# Tuning a minibinder against a Clostridium helix-turn-helix protein

A phenylalanine flanked by acidic residues marked the binding site on this target, a helix-turn-helix domain protein from Clostridium. The starting design was an 82-residue minibinder with two helices joined by a loop. All structures and binding outcomes here were computed, and none was checked by experiment.

Target sequence: MKKGEKLRLLRENKKLTREALGNEINYSPQMIYKIEVGEKEPSLKFLNTVIKYFEVPVSFFIDEVFDELFNDIRSKDLEDIIINKADLEYRGKILSREEREFILDSINKSLELYYKHININK

Starting binder: MSRVERLERKLREAQDEELRQWERWGEELQRAARGEPPPPDEPDDPITAEDIELFFAIVETMMARSAEAERLIRREREREQQ

Predicted structure:
Amino acid sequence: MKKGEKLRLLRENKKLTREALGNEINYSPQMIYKIEVGEKEPSLKFLNTVIKYFEVPVSFFIDEVFDELFNDIRSKDLEDIIINKADLEYRGKILSREEREFILDSINKSLELYYKHININK
Amino acid sequence: MSRVERLERKLREAQDEELRQWERWGEELQRAARGEPPPPDEPDDPITAEDIELFFAIVETMMARSAEAERLIRREREREQQ
């Protein structure tokens, strides 16, 4: 999520118009709009102002490109796929949460037995 | 292109974007140090020590994120080479 999209979420969560936010932080609504849609990169002064106003950590605005990268790295995690992937199917049937939890438990137990076998034969 | 090669490319792109952001903020600080006014569409607020501290906190945060991504991708490469 880009910095401007994160700003829009913070503003909308507080139910502020761009005009109302602008009055609070001393920026024009046009500037806020340009930053939200990515037409203008926020200055350091702007970021400091919004971090203080919304009381968010520095990392909130920093991680935009890394958020996508970390999600991509994690996309091969079998546990995450089994539990969290929307509309996961097996043989044409969408799996329920209960079925997914049972499958994951079975996988964990099977891998536990396999790793015991490998360690015994070392 | 392998999965690890794709992740490495995404990491380089992220690092390049970080560097561009650091350069822009560094230029902002340098203009302020020369006594130049802020752009017309920004408030006439002087850069404070607090703003400088934020800049370094951002750089440290980005470096930590970059180092973590490098570590995770290195683990993926090692697994592919087994």

That phenylalanine, the target's Phe66, lay in a greasy patch with Ile62, Leu69, Phe70 and Ile73. Another patch surrounded Leu44, beside Lys45 and Asn48. Each mutant was made from, and compared with, the best design so far, called the baseline. Substitutions always refer to the binder.

## 1. R3F and L54V

For R3F with L54V, the predicted effect on binding was negligible. In the first helix, Arg3 had hydrogen-bonded to the target backbone at Asp72 and Ile73, which phenylalanine only grazed. In the second, Leu54 had nestled among the target's Leu44, Leu47, Asn48, Ile51 and Val58, while the shorter valine reached only Asn48. These losses did not explain the unchanged result.

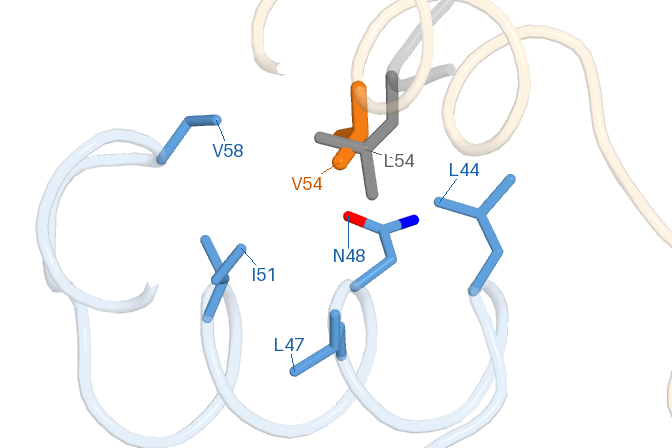
L54V beside the target's Leu44, Leu47, Asn48, Ile51 and Val58, with the old side chain gray, the new one orange and target residues blue. Dashes in these pictures mark polar contacts in a single prediction; the text goes by what most predictions agree on, which may be fewer bonds.

## 2. R24H

In this binder, R24H did not appreciably alter predicted binding. Arg24, in the first helix, had formed a salt bridge with the target's Glu41. Histidine still lay against Glu41 but traded the bridge for a hydrogen bond to the target's Pro42 backbone.

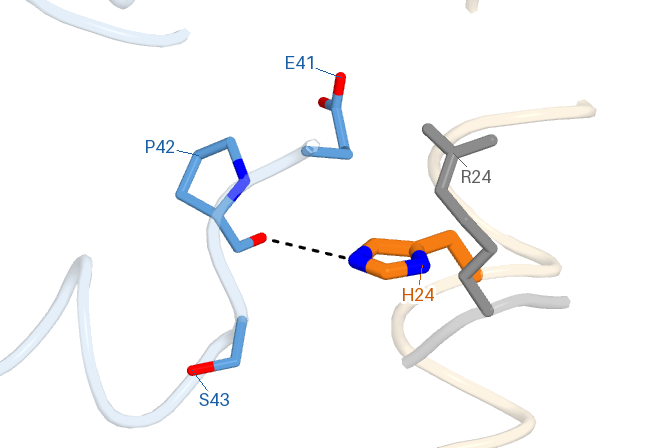
R24H near the target's Glu41, Pro42 and Ser43.

## 3. P46Y

P46Y rendered the modelled binder no more or less sticky. The backbone of loop residue Pro46 had hydrogen-bonded to the target's Lys45, whereas tyrosine rested against that lysine. Binder Glu42 gained a hydrogen bond to the target's Tyr27 while binder Glu28 lost one to the Lys45 backbone, so gains and losses may have cancelled.

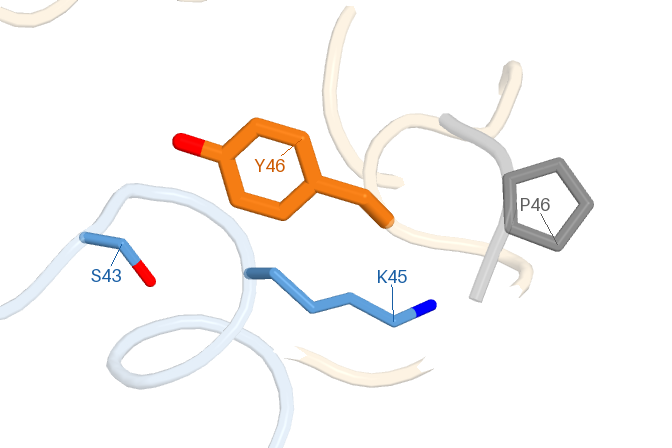
P46Y with the target's Ser43 and Lys45.

## 4. L11V and R65I

The next mutant combined L11V and R65I, and the predicted outcome was a decline. Position 11, in the first helix, moved from the target's Leu69 to Val65 and Phe66. In the second helix, isoleucine kept Arg65's contacts with the target's Phe66 and Phe70 and reached Ile62 and Ile73, but lost the salt bridge to Asp63.

The pose shifted, and binder Arg3 and Arg6 lost their polar links around the target's Asp72. Both new side chains were beta-branched, which helices tolerate less well, but neither could be blamed individually.

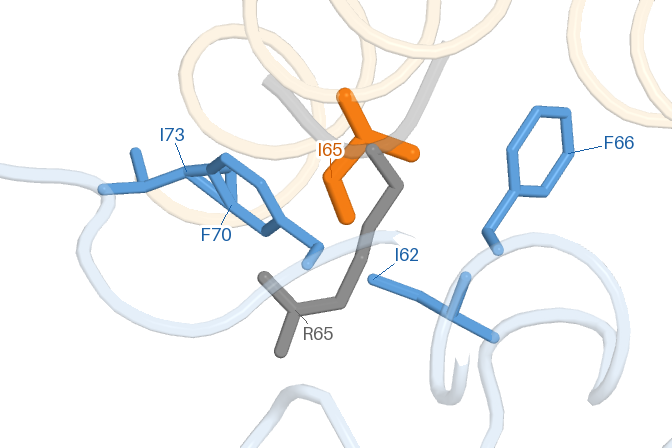
R65I among the target's Ile62, Phe66, Phe70 and Ile73, with the old binder laid onto the new pose.

## 5. L7K and D51S

When L7K and D51S were introduced, the computed verdict was impairment. Leu7, in the first helix, had leaned on the target's Asp72 and Ile73. Lysine formed a salt bridge with Asp72, but binder Arg6 lost its own, and Arg3 lost its hydrogen bonds.

In the second helix, Asp51 had paired with the target's Lys45 and hydrogen-bonded to Asn48, whereas serine merely touched Leu44. Either substitution could have accounted for the decline.

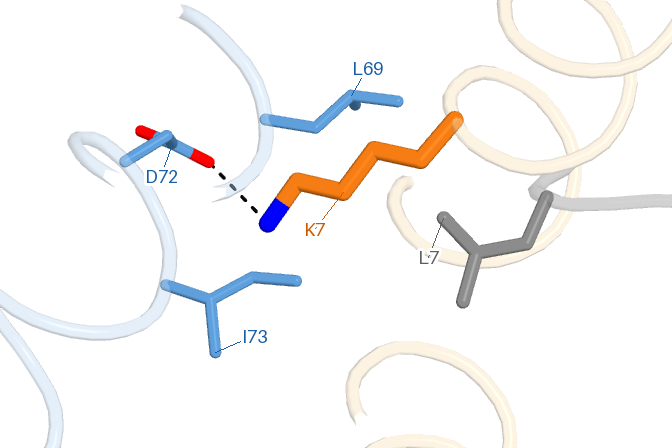
L7K beside the target's Leu69, Asp72 and Ile73.

## 6. L72F

The effect of L72F on predicted binding was essentially null. Late in the second helix, the binder's Leu72 had touched the target's Phe70 and Ile73. The larger ring kept only Ile73, so extra bulk apparently offered nothing here.

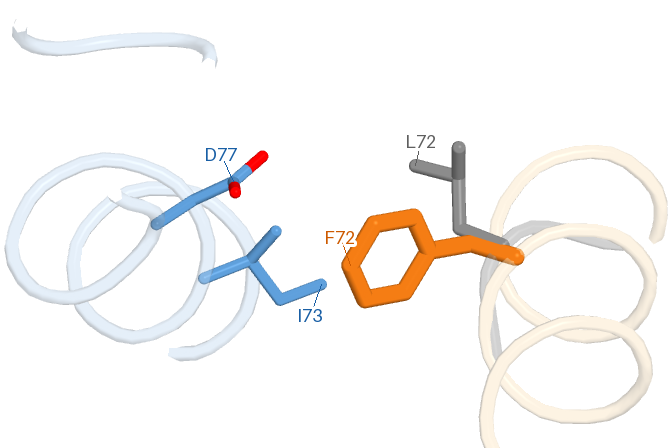
L72F near the target's Ile73 and Asp77, with the old binder laid onto the new pose.

## 7. R3W and D41I

Together, R3W and D41I sharply reduced predicted binding. Tryptophan lay against the target's Asp72 and Lys76 without arginine's hydrogen bonds. In the loop, Asp41 had touched the target's Met31 and formed a salt bridge with Lys40, while isoleucine made no lasting contact.

Since the earlier mutant with Phe3 had held level, the loss of Asp41 was the likelier cause, although tryptophan's bulk could not be excluded.

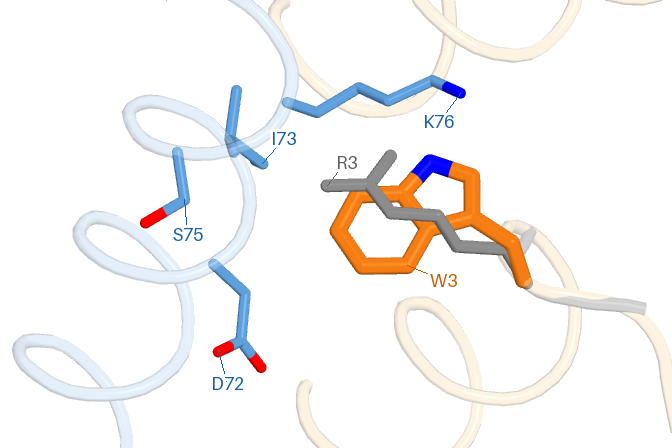
R3W near the target's Asp72, Ile73, Ser75 and Lys76.

## 8. R3S and R79K

R3S with R79K left the binder about as sticky as the baseline in the model. Serine lost Arg3's hold on the target, and binder Arg6 lost its bridge to Asp72. Near the end of the second helix, Lys79 paired with the target's Asp77, where arginine had made no stable contact. Either Arg3 was dispensable or the new bridge compensated.

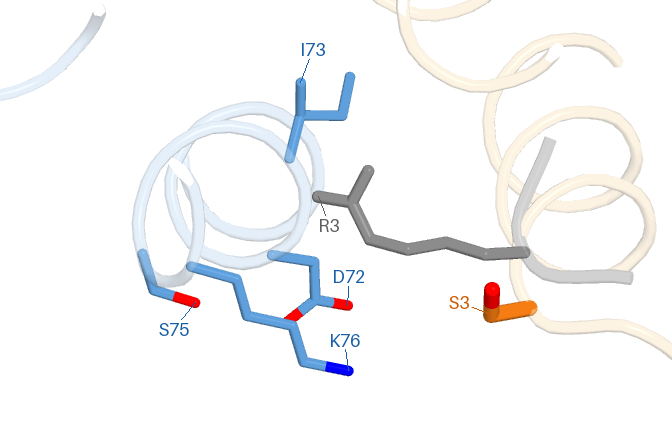
R3S near the target's Asp72, Ile73, Ser75 and Lys76.

## 9. R24L

Another mutant carried R24L, and the computed outcome was no real change. Leucine only brushed the target's Glu41, while binder Asp45 gained a bridge to the target's Lys45. Together with R24H, this suggested that the Glu41 salt bridge contributed little, as is common when water competes for exposed charges.

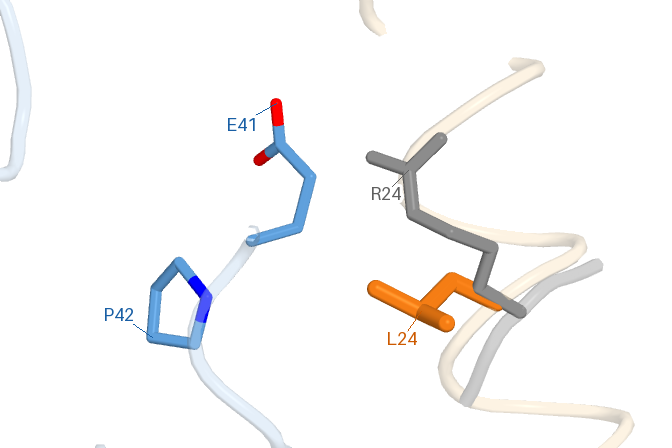
R24L beside the target's Glu41 and Pro42.

## 10. E42Q and E68L

With E42Q and E68L introduced, the prediction was weaker binding. Loop position 42 made only glancing contacts before and after. In the second helix, Leu68 retained glutamate's contact with the target's Phe70 and added Ile82.

Other contacts formed with the target's Ile81 and Tyr90, while binder Leu7 lost the target's Ile73 and Leu11 traded Leu69 for Phe66. The added greasy surface may have favored a different fit at the first helix's expense, though neither substitution was tested alone.

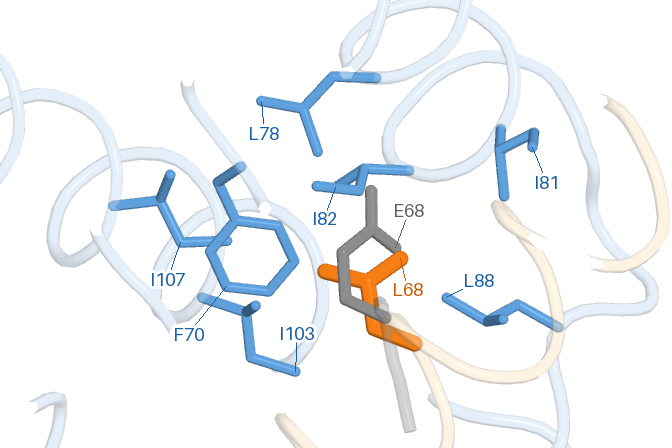
E68L with target residues including Phe70, Ile81 and Ile82, with the old binder laid onto the new pose.

## 11. A57L and R65M

For A57L with R65M, the predicted effect was neutral. In the second helix, leucine settled against the target's Val58, which alanine had scarcely reached. Methionine lay along the target's Ile62, Phe66 and Phe70 without the Asp63 bridge. A flexible hydrophobic chain thus seemed acceptable at position 65, at least alongside Leu57.

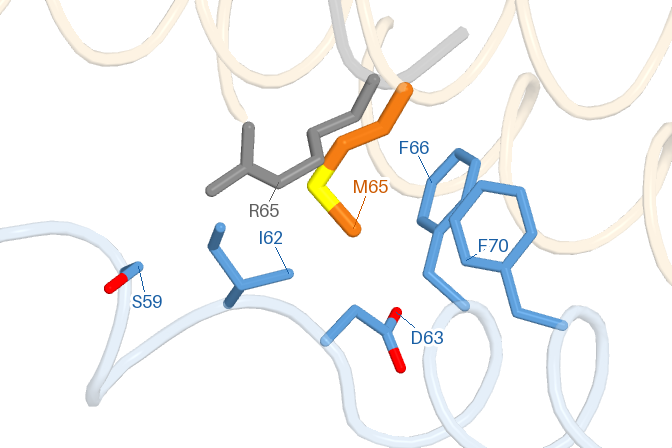
R65M among the target's Ile62, Asp63, Phe66 and Phe70.

## 12. E50S and A57E

In this binder, E50S with A57E boosted predicted binding, and the mutant became the baseline. Early in the second helix, Glu50 had formed a salt bridge with the target's Lys52. Serine instead hydrogen-bonded to both Asn48 and Lys52, perhaps because its short side chain fitted closer in.

Glu57 rested against the target's Val58, presumably through its methylene groups. Leu57 had made that contact without a net gain, which hinted at serine's contribution but did not isolate it.

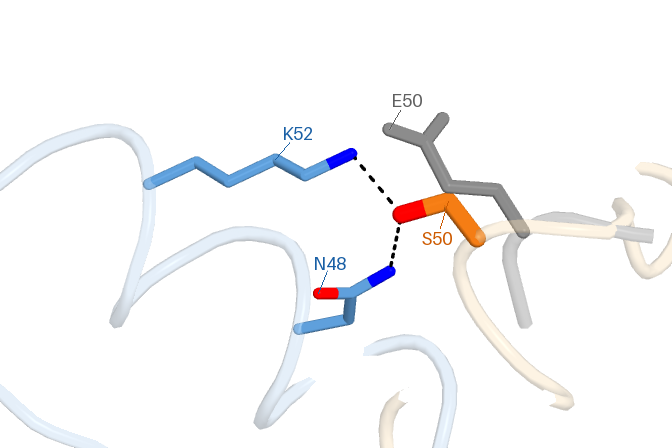
E50S with the target's Asn48 and Lys52.

## 13. R75Y

R75Y made the modelled binder neither more nor less sticky. Arg75, late in the second helix, had formed a salt bridge with the target's Asp77, and tyrosine found no lasting partner. This peripheral charge pair appeared expendable.

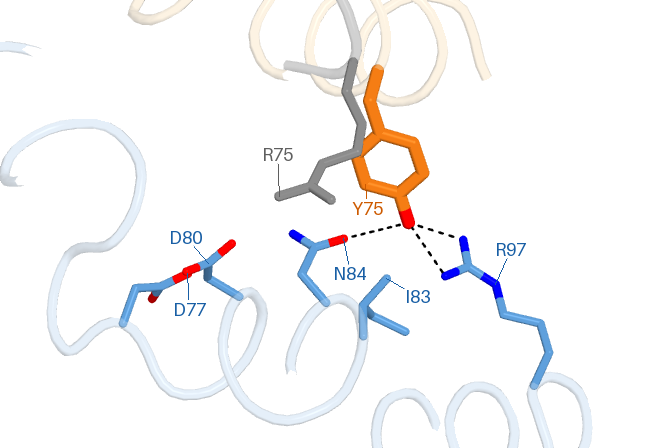
R75Y near the target's Asp77, Asp80, Ile83, Asn84 and Arg97.

## 14. L29A

The next substitution was L29A, and the predicted outcome was a decline. Leu29, late in the first helix, had covered the target's Leu44, which alanine was too short to reach. Binder Trp25 also lost contact with the target's Ser43. The substitution probably loosened a hydrophobic cluster that shielded Leu44 from water.

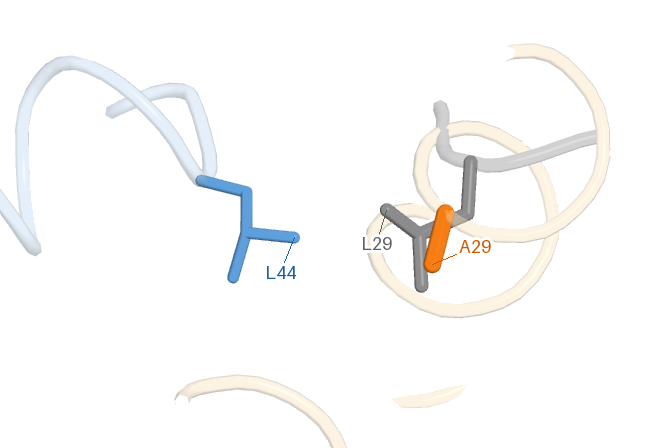
L29A beside the target's Leu44.

## 15. F55Y

When F55Y was introduced, the computed verdict was little change. Both rings lay against the target's Leu44 from the second helix, and the added hydroxyl formed no hydrogen bond with the target. Preserving the ring was apparently enough.

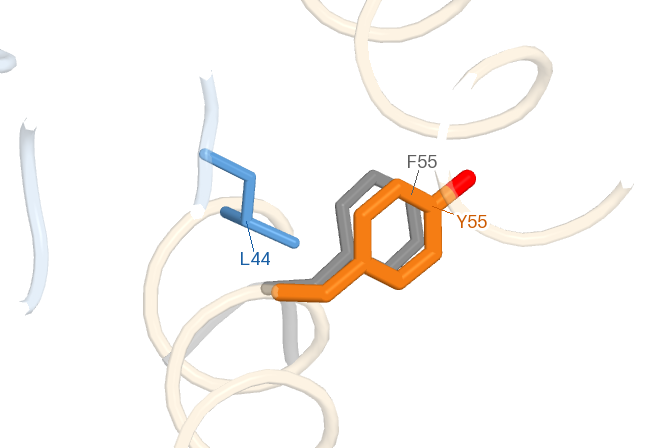
F55Y against the target's Leu44.

## 16. L7E and A69S

The predicted effect of L7E with A69S was strongly unfavorable. Glu7 lost leucine's contact with the target's Ile73 and placed a negative charge near Asp72. In the second helix, Ala69 had sat against the target's Phe70, whereas the polar serine only skimmed Phe66 and Leu69.

The pose shifted, and binder Arg3 and Arg6 lost their polar links. Charge repulsion and poorer hydrophobic packing were both plausible causes.

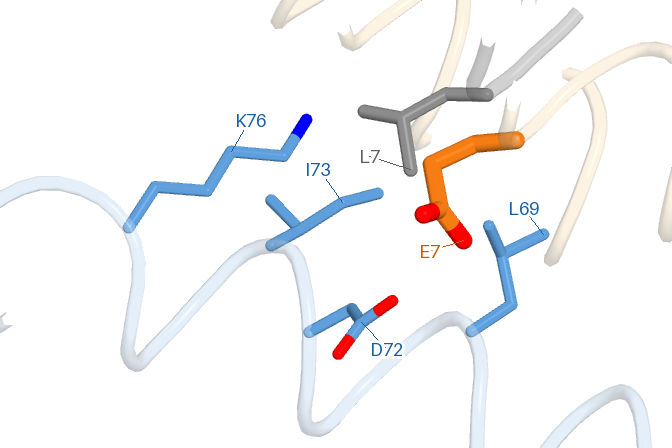
L7E near the target's Leu69, Asp72, Ile73 and Lys76.

## 17. R65K

On its own, R65K strengthened predicted binding and was carried forward. Lysine preserved the contacts with the target's Phe66 and Phe70 but formed its salt bridge with Asp67 instead of Asp63. Binder Leu11 and Gln15 also gained contact with Phe66, though those contacts had appeared in a poorer mutant too.

Compared with arginine, isoleucine and methionine, lysine may have best combined a slender stem beside the rings with a well-placed charge.

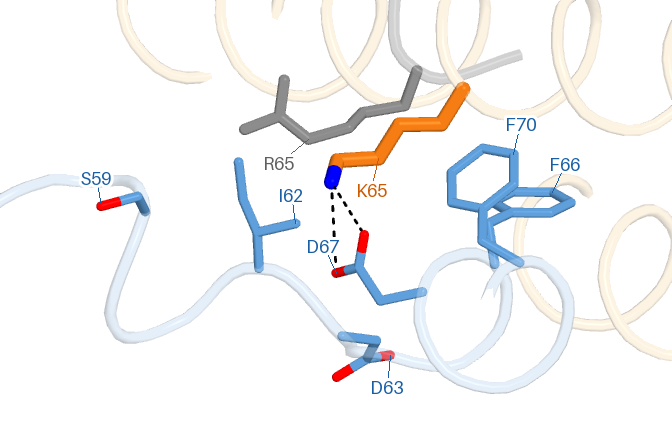
R65K among the target's Asp63, Phe66, Asp67 and Phe70.

## What this target wants from a binder

The best design carried E50S, A57E and R65K. Its predicted binding was far better than that of the start, and its interface was modelled with confidence.

Final binder: MSRVERLERKLREAQDEELRQWERWGEELQRAARGEPPPPDEPDDPITASDIELFFEIVETMMAKSAEAERLIRREREREQQ

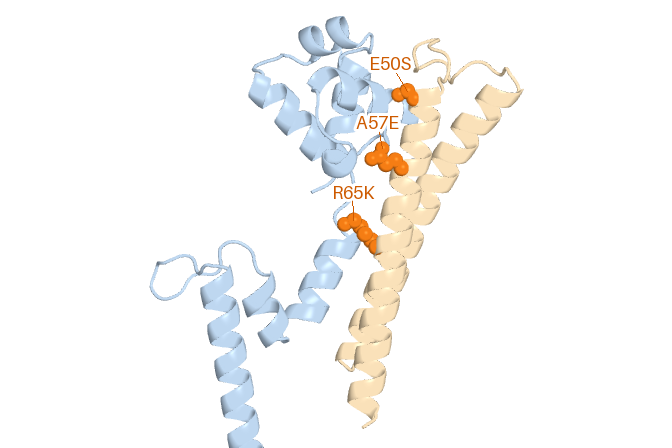
The final complex, with the target pale blue, the binder pale orange and the substituted side chains as orange spheres.

The predictions favored hydrophobic cover for both target patches. Around the target's Leu44, this meant keeping binder Leu29, alongside Trp25 and an aromatic ring at position 55. Along the target's Phe66, Leu69, Phe70 and Ile73, it meant Leu7, Leu11 and a small Ala69, although that evidence came only from paired substitutions.

Among polar residues, the predictions favored Lys65 reaching the target's Asp67, and Ser50 together with Glu57. They also supported, less directly, keeping binder Asp41 and Asp51 opposite the target's Lys40 and Lys45. Binder positions 24, 46, 72 and 75 tolerated the replacements tried.

The clearest thing to avoid was trimming Leu29 to alanine. A charge at position 7, lost aspartates at 41 or 51, and leucine at 68 each accompanied weaker predicted binding, and extra hydrophobic bulk never brought a predicted gain.